Client: The target is bacterial small ribosomal subunit protein bS16.

Target sequence: MTVIRLTRIGRKKKPFYRVVVTDSRKRRDGGWIESIGYYNPLSEPKDIKIDKERLNYWKGVGAKMSERVEKLSQKA

Starting nanobody sequence: QVQLVESGGGLVQPGGSLRLSCAASGSIFSLNDHGWYRQAPGKQRELVAHILINGITIYADSVKGRFTISRDNAKNTVYLQMNSLKPEDTAVYYCNEDRGLRSLYPGGPPRSYSSWGQGTQVTVSS

In silico complex, binder last:
């Protein structure tokens, strides 16, 4: 099953996230099929970038968004 | 298809400097990590420097303080500034766009989801 979720990067107390397309059946190993965005919760205003064309493609082929990605996509 | 084209290699005397460039195409540059690796004859390819999408940099201990990785998202280009070069730095330097190392199934062999350039030779010799 293909999913669109956040993966955290950065150091403790400095969160930064990638928005990635991945296979939910794979181990969590930091790998992904495609990186389609990022979210920096520490910026002001919060910096959210999601490539809408790639998001729509993956949704169109049946990928499921995590709850966090779904909320972020509404703000992007 | 992702393409990475390195430039800036050459022959330089010990103590000298070089700046490597890597132009990337076929991907959304600002959404991927980039790096430089090197391989000397008879040795394994090793990490030199890596830069994450949030700007965090990682260096091999052997190059800390002498090399600086940077990037220009507007030009889709990653750079390696190499100062105080030593004969031990002689190698082919490869540009990398990194999407992580992953197995496609449980217990399977890891596969690199990285793209690599052709390499550029750096030779440090008197």
């Amino acid at each position: 099953m293909t999913v669109i979720r956040l993966t955290r990067i950065g150091r403790k107390k400095k969160p930064f996230y990638r928005v990635v397309v991945t296979d939910s059946r794979k181990r969590r190993d930091g790998g992904w099929i495609e990186s389609i965005g990022y979210y920096n919760p520490l910026s002001e205003p919060k910096d959210i970038k999601i490539d809408k064309e790639r998001l729509n493609y993956w949704k169109g082929v049946g990928a499921k968004m995590s709850e966090r990605v779904e909320k972020l996509s509404q703000k992007a | 298809q992702v393409q990475l084209v390195e430039s800036g290699g050459g022959l330089v005397q010990p103590g000298g400097s070089l700046r490597l460039s890597c132009a990337a195409s076929g991907s959304i540059f600002s959404l991927n990590d980039h790096g430089w690796y090197r391989q000397a004859p008879g040795k394994q390819r090793e990490l030199v420097a890596h830069i994450l999408i949030n700007g965090i940099t990682i260096y091999a201990d052997s190059v800390k303080g002498r090399f600086t990785i940077s990037r220009d998202n507007a030009k889709n280009t990653v750079y390696l500034q190499m100062n105080s070069l030593k004969p031990e730095d002689t190698a082919v330097y490869y540009c990398n766009e990194d999407r992580g190392l992953r197995s496609l199934y449980p217990g399977g062999p890891p596969r690199s989801y990285s793209s690599w350039g052709q390499g550029t030779q750096v030779t440090v010799s008197s």

Consultant: The structures are computed, and every verdict on binding is a prediction drawn from a modelled interface, not a measurement.

Client: Numbering straight along each chain, what does the nanobody substitution I28D do in CDR1?

Consultant: Predicted binding is essentially unchanged. Ile28 rests against the target's Asp51. With Asp28 the pose shifts and a salt bridge forms to the target's Lys49, but the new negative charge also sits close to Asp51. Attraction and repulsion may cancel, and the starting design remains the running best.

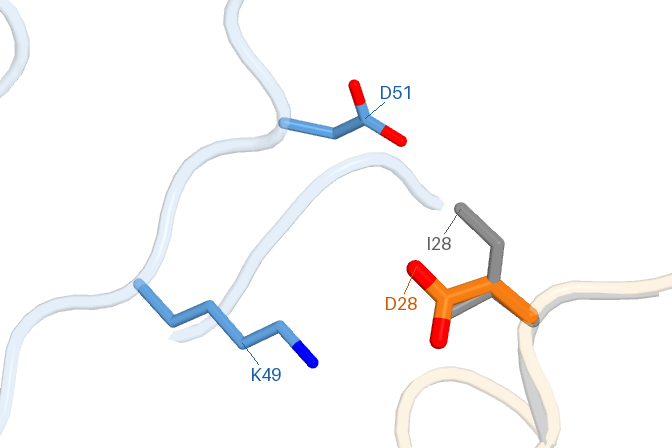
I28D beside the target's Lys49 and Asp51, with the old side chain gray, the new one orange and target residues blue. These views use one predicted model apiece and draw its polar contacts as dashes; the discussion ignores those that don't recur across predictions.

Client: What about S30L in CDR1 together with N54M in CDR2?

Consultant: Predicted affinity falls sharply. In the running best, Ser30 hydrogen-bonds to the target's Lys49, and Asn54 lies against its Ile9 and Phe16. Both replacements are larger and give up a polar group. The variant has no reliable placement on the target, so its contacts cannot show which substitution does the harm. Neither is kept.

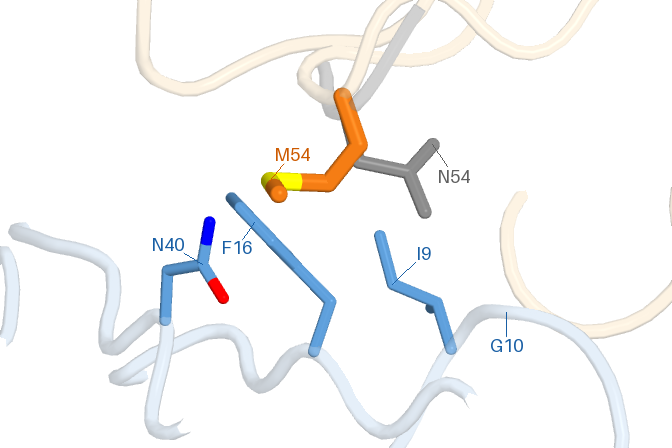
N54M laid onto the earlier design's pose, with the target's Ile9, Gly10, Phe16 and Asn40.

Client: How does R99I in CDR3 fare?

Consultant: It is predicted to impair binding. Arg99 leans on Trp32 in a target loop, an arrangement that suits arginine's long chain and flat, charged tip. Isoleucine is shorter, branched and uncharged, so it may be a poor partner there, though the model finds no dependable pose to confirm that. Arg99 stays.

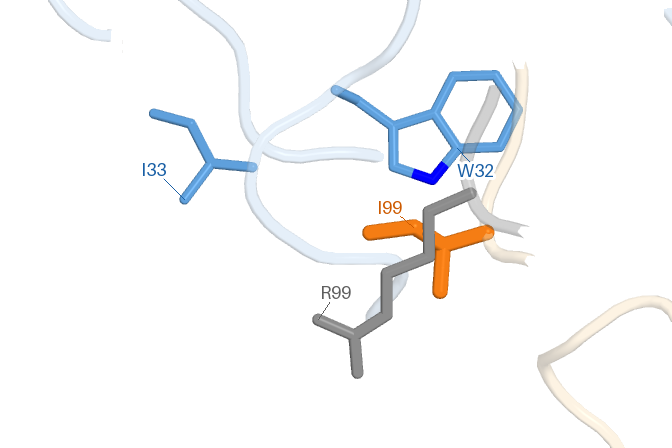
R99I with the target's Trp32 and Ile33.

Client: And I53F in CDR2?

Consultant: That variant is far less likely to bind, by the model. Ile53 nestles against Ile9, Phe16 and Arg18 on the target's strands. Phenylalanine is also hydrophobic, but its rigid ring needs more room. With the variant's placement uncertain, I can only infer that shape matters here as well as hydrophobicity. Ile53 is retained.

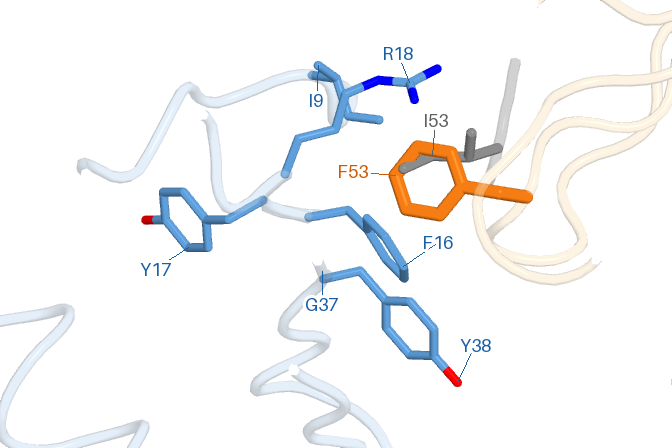
I53F among the target's Ile9, Phe16, Tyr17, Arg18, Gly37 and Tyr38.

Client: Back in CDR3, what happens with R99F?

Consultant: Predicted binding is weaker. A phenyl ring could in principle stack on the target's Trp32 in place of Arg99, but no convincing complex emerges. Like isoleucine, it lacks arginine's charge and hydrogen-bond donors, which may be what is missed. The running best is still the starting design.

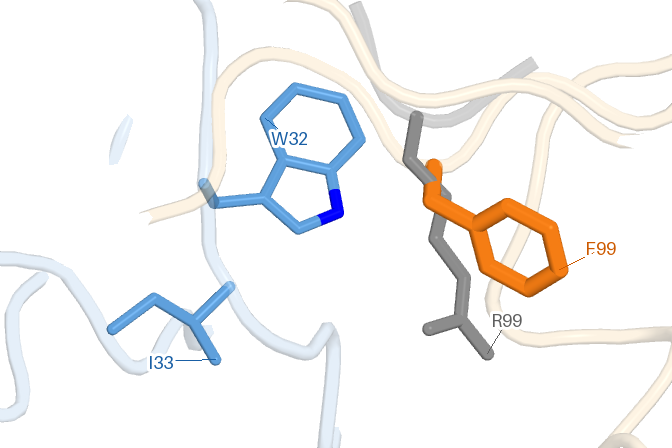
R99F laid onto the earlier design's pose, near the target's Trp32 and Ile33.

Client: The next step pairs N54T in CDR2 with S103T in CDR3.

Consultant: Predicted binding is greatly reduced. Asn54 sits against the target's Ile9 and Phe16, whereas Ser103 only grazes its Lys26 and Asp29. Threonine adds a branch near the backbone at both sites, and the variant cannot be positioned with confidence. Asn54's closer involvement makes its loss the likelier cause, but the pair does not isolate it. Both are dropped.

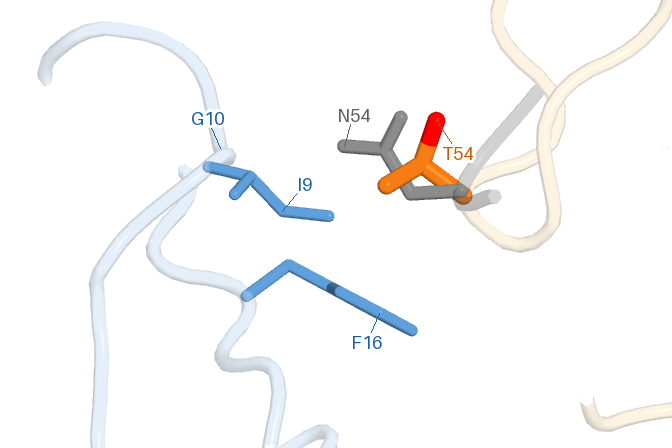
N54T with the target's Ile9, Gly10 and Phe16.

Client: What does R99W give?

Consultant: Predicted affinity falls. Tryptophan offers a broad ring to the target's Trp32, yet this variant also lacks a trustworthy pose. Branched and aromatic replacements all trail Arg99, suggesting that its positive charge or flexible reach matters more than hydrophobic surface. The arginine remains.

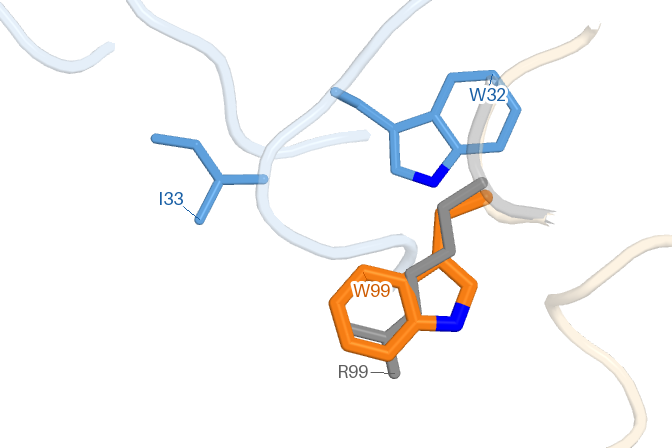
R99W laid onto the earlier design's pose, beside the target's Trp32 and Ile33.

Client: And L31I in CDR1?

Consultant: Predicted binding is stronger. Leu31 lies along the target strand from Ser35 to Tyr38, with a backbone hydrogen bond to Ser35. Ile31 gives up Ser35, keeps Ile36, Gly37 and Tyr38, and reaches Lys49.

The pose shifts as well. The nanobody's Ile28 now meets Lys49, its Asn54 hydrogen-bonds to the backbone of the target's Ile9, and its Arg99 forms a salt bridge with the target's Glu34. Moving a branch within the side chain seems to reseat the nanobody, benefiting all three CDRs. This becomes the running best.

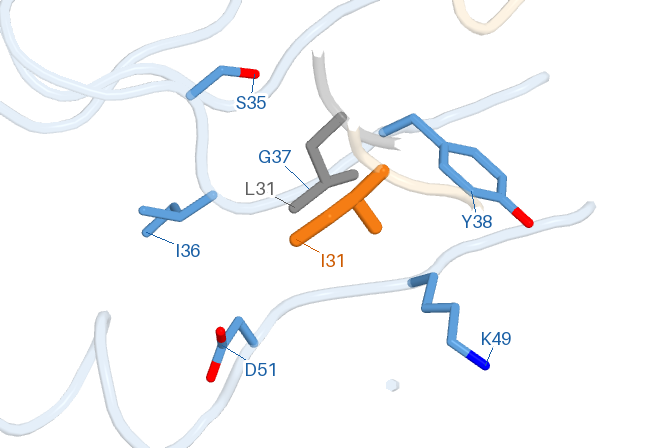
L31I with the target's Ser35, Ile36, Gly37, Tyr38, Lys49 and Asp51.

Client: With Ile31 in place, what does L52I do in CDR2?

Consultant: It leaves predicted affinity about level. Leu52 only brushes the target's Arg18, and Ile52 is similarly glancing against Ile9 and Arg18. Elsewhere, the nanobody's Leu104 loses contact with the target's Asp29. Position 52 seems too peripheral for this swap to matter, and Leu52 stays.

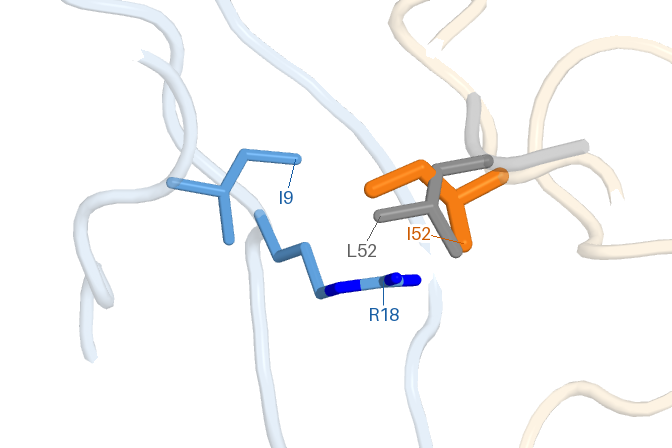
L52I near the target's Ile9 and Arg18.

Client: What about L101Y with L104F, both in CDR3?

Consultant: The model sees no real change in binding. Leu101 covers the target's Gly31 and Trp32 and shares a backbone-to-backbone hydrogen bond with Trp32, while Tyr101 just skims Trp32 and Ile33. Leu104 touches the target's Asp29, but Phe104 finds no lasting partner. Asn54 of the nanobody also loses its hydrogen bond to Ile9. The contacts do not explain why these losses cost so little, and the pair is not carried forward.

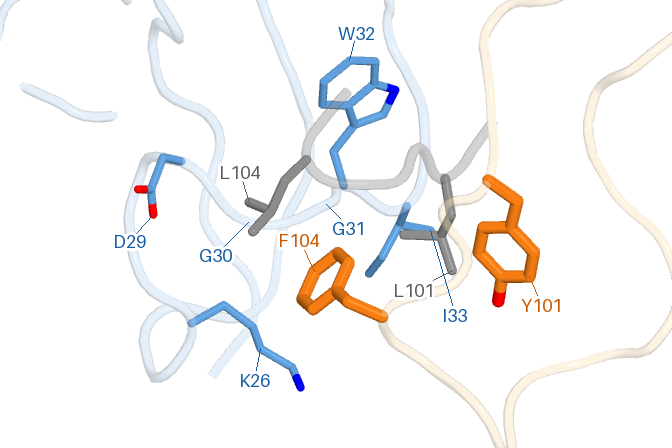
L101Y and L104F with the target's Lys26, Asp29, Gly30, Gly31, Trp32 and Ile33.

Client: How do I31E and D33Y fare together in CDR1?

Consultant: Predicted binding is much weaker. Ile31 fits against the target's Ile36, Gly37, Tyr38 and Lys49, and Asp33 makes a salt bridge with its Arg18. The pair puts a charge into a largely nonpolar contact and removes the charge that complements Arg18. Either could be costly, and without a credible pose I cannot separate them. Both are discarded.

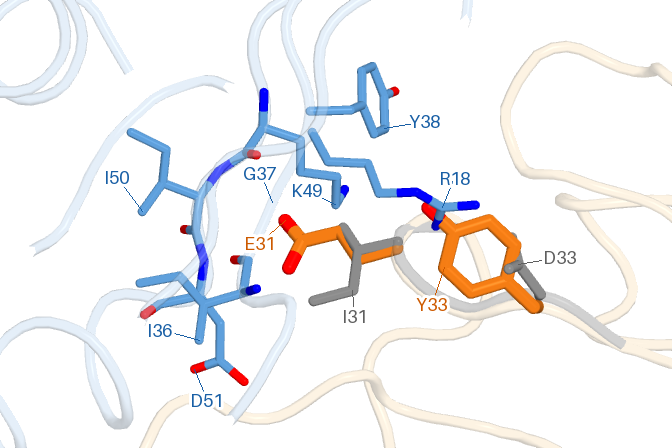
I31E and D33Y laid onto the earlier design's pose, with the target's Arg18, Ile36, Gly37, Tyr38, Lys49, Ile50 and Asp51.

Client: And L101V alone?

Consultant: Predicted binding holds about steady. The shorter Val101 has only light contact with the target's Trp32 and Ile33, losing leucine's hold on Gly31 and the backbone bond to Trp32. The nanobody's Asn54 and Leu104 also lose their respective hydrogen bond to Ile9 and contact with Asp29. As with tyrosine, leucine's contacts appear dispensable, but the running best does not change.

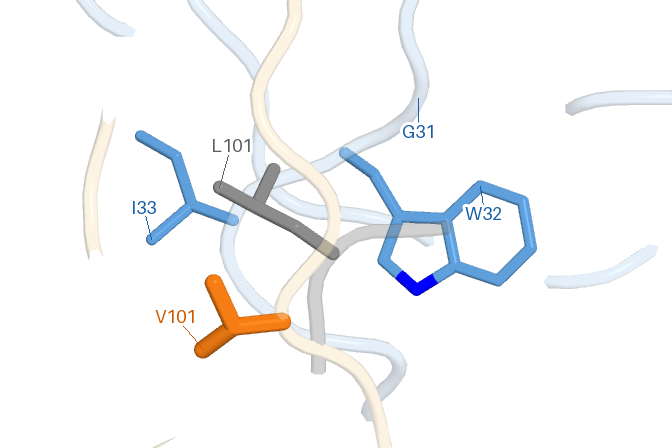
L101V beside the target's Gly31, Trp32 and Ile33.

Client: What comes of L52T with N54F in CDR2?

Consultant: The pair is predicted to impair binding severely. Leu52 is marginal against the target's Arg18, but Asn54 touches Ile9 and Phe16 and hydrogen-bonds to the Ile9 backbone. A phenyl ring cannot make that bond and may crowd the site, although the pose is too uncertain to tell. Each replacement of Asn54 has accompanied a large predicted loss, always alongside another substitution, so the case for asparagine is only suggestive. Leu52 and Asn54 stay.

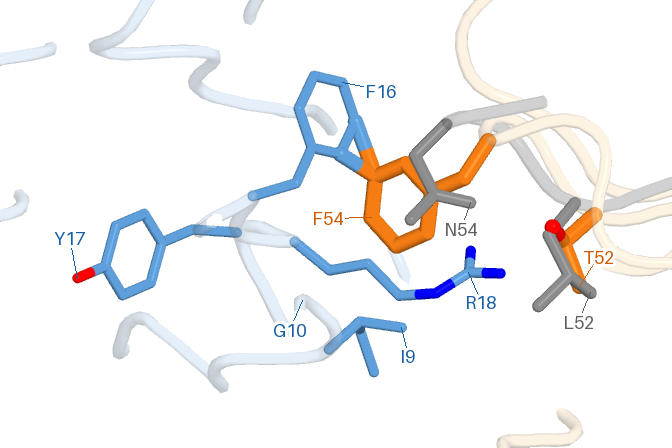
N54F and L52T with the target's Ile9, Gly10, Phe16, Tyr17 and Arg18.

Client: What about S30I in CDR1 with L101D in CDR3?

Consultant: Predicted affinity rises sharply. Ser30 by now only grazes the target's Tyr38 and Lys49, whereas Ile30 settles against Tyr38, a good partner for a nonpolar side chain. Asp101 stays against the target's Trp32 and hydrogen-bonds to its backbone, replacing leucine's backbone-to-backbone bond and contact with Gly31. A carboxylate is well suited to an exposed backbone NH in a loop.

The nanobody's Arg99 also draws against Glu34, while its Leu104 leaves Asp29. Either substitution or both could explain the gain, and both enter the running best.

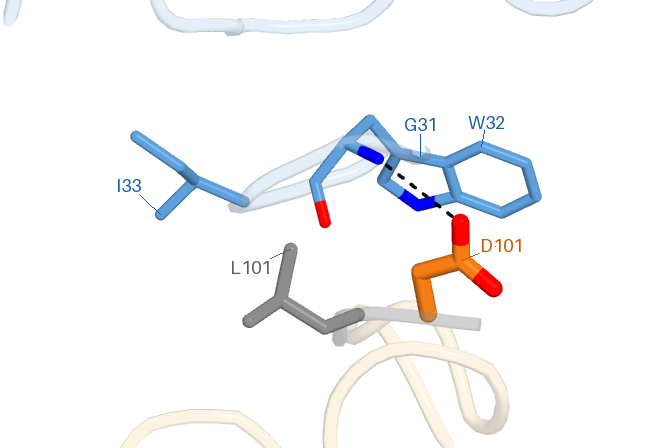
L101D with the target's Gly31, Trp32 and Ile33.

Client: What does Y113K do in CDR3?

Consultant: It makes the nanobody much less likely to bind, by the model. Tyr113 lies across the target's Ile33 and Glu34. Lys113 keeps only Ile33 and forms no salt bridge with Glu34, despite their opposite charges. A new backbone hydrogen bond from the nanobody's Gly100 to the target's Trp32 does not compensate. The broad ring probably covers this strand better than a slender chain can, so Tyr113 stays.

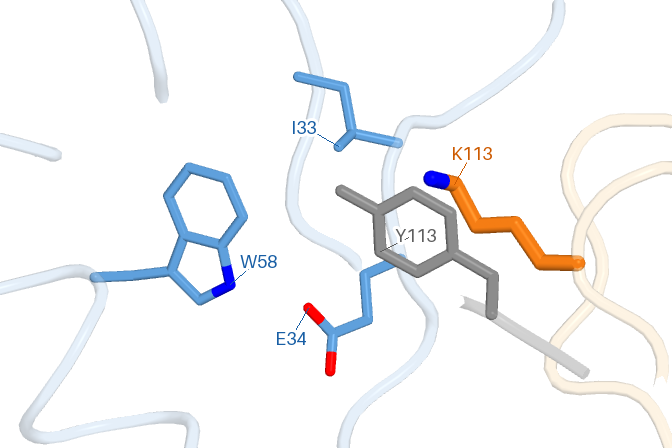
Y113K with the target's Ile33, Glu34 and Trp58.

Client: And D98G, also in CDR3?

Consultant: Predicted binding is improved. Neither Asp98 nor Gly98 has a persistent contact with the target, but neighbouring Arg99 gains one with the target's Ser35. The effect is presumably indirect: glycine may let the loop bend closer, or removing the negative charge may free Arg99. This becomes the running best.

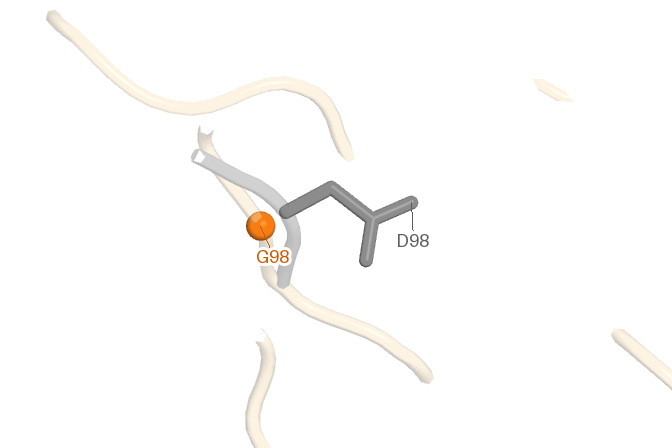
D98G, with no target residue close enough to be drawn.

Client: Which design is best overall?

Consultant: The one carrying S30I, L31I, D98G and L101D. Its modelled interface is confident, and its predicted binding is far stronger than the starting design's.

Final sequence: QVQLVESGGGLVQPGGSLRLSCAASGSIFIINDHGWYRQAPGKQRELVAHILINGITIYADSVKGRFTISRDNAKNTVYLQMNSLKPEDTAVYYCNEGRGDRSLYPGGPPRSYSSWGQGTQVTVSS

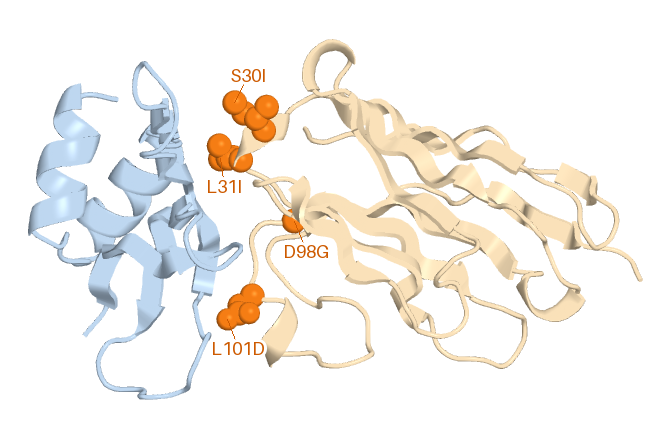
The whole final complex, with the target pale blue, the nanobody pale orange and side chains that differ from the start as orange spheres.

Client: So what does this target want from a binder?

Consultant: The predictions favor close cover of its strands, with polar groups placed against specific partners. In CDR1, that means branched nonpolar Ile30 and Ile31 against the target's Tyr38 and Lys49, and acidic Asp33 facing its Arg18. In CDR2, they favor Ile53 and, less certainly, the small polar Asn54 against the target's Ile9 and Phe16.

In CDR3, they favor Arg99, which forms a salt bridge with the target's Glu34 and backbone hydrogen bonds with Trp32 and Ser35, despite lying near the like-charged Arg54. Flexible Gly98 sits beside it, Asp101 bonds to the backbone of the target's Gly31 and Trp32, and aromatic Tyr113 covers Ile33 and Glu34. Ile30 and Asp101 are supported only as a pair.

The predictions disfavor phenylalanine at nanobody position 53, hydrophobic replacements for Arg99, lysine at 113, and combining a charge at 31 with the loss of Asp33. They also suggest caution in replacing Asn54, and show no benefit from an acid at 28, where the target's Lys49 comes with Asp51 close by.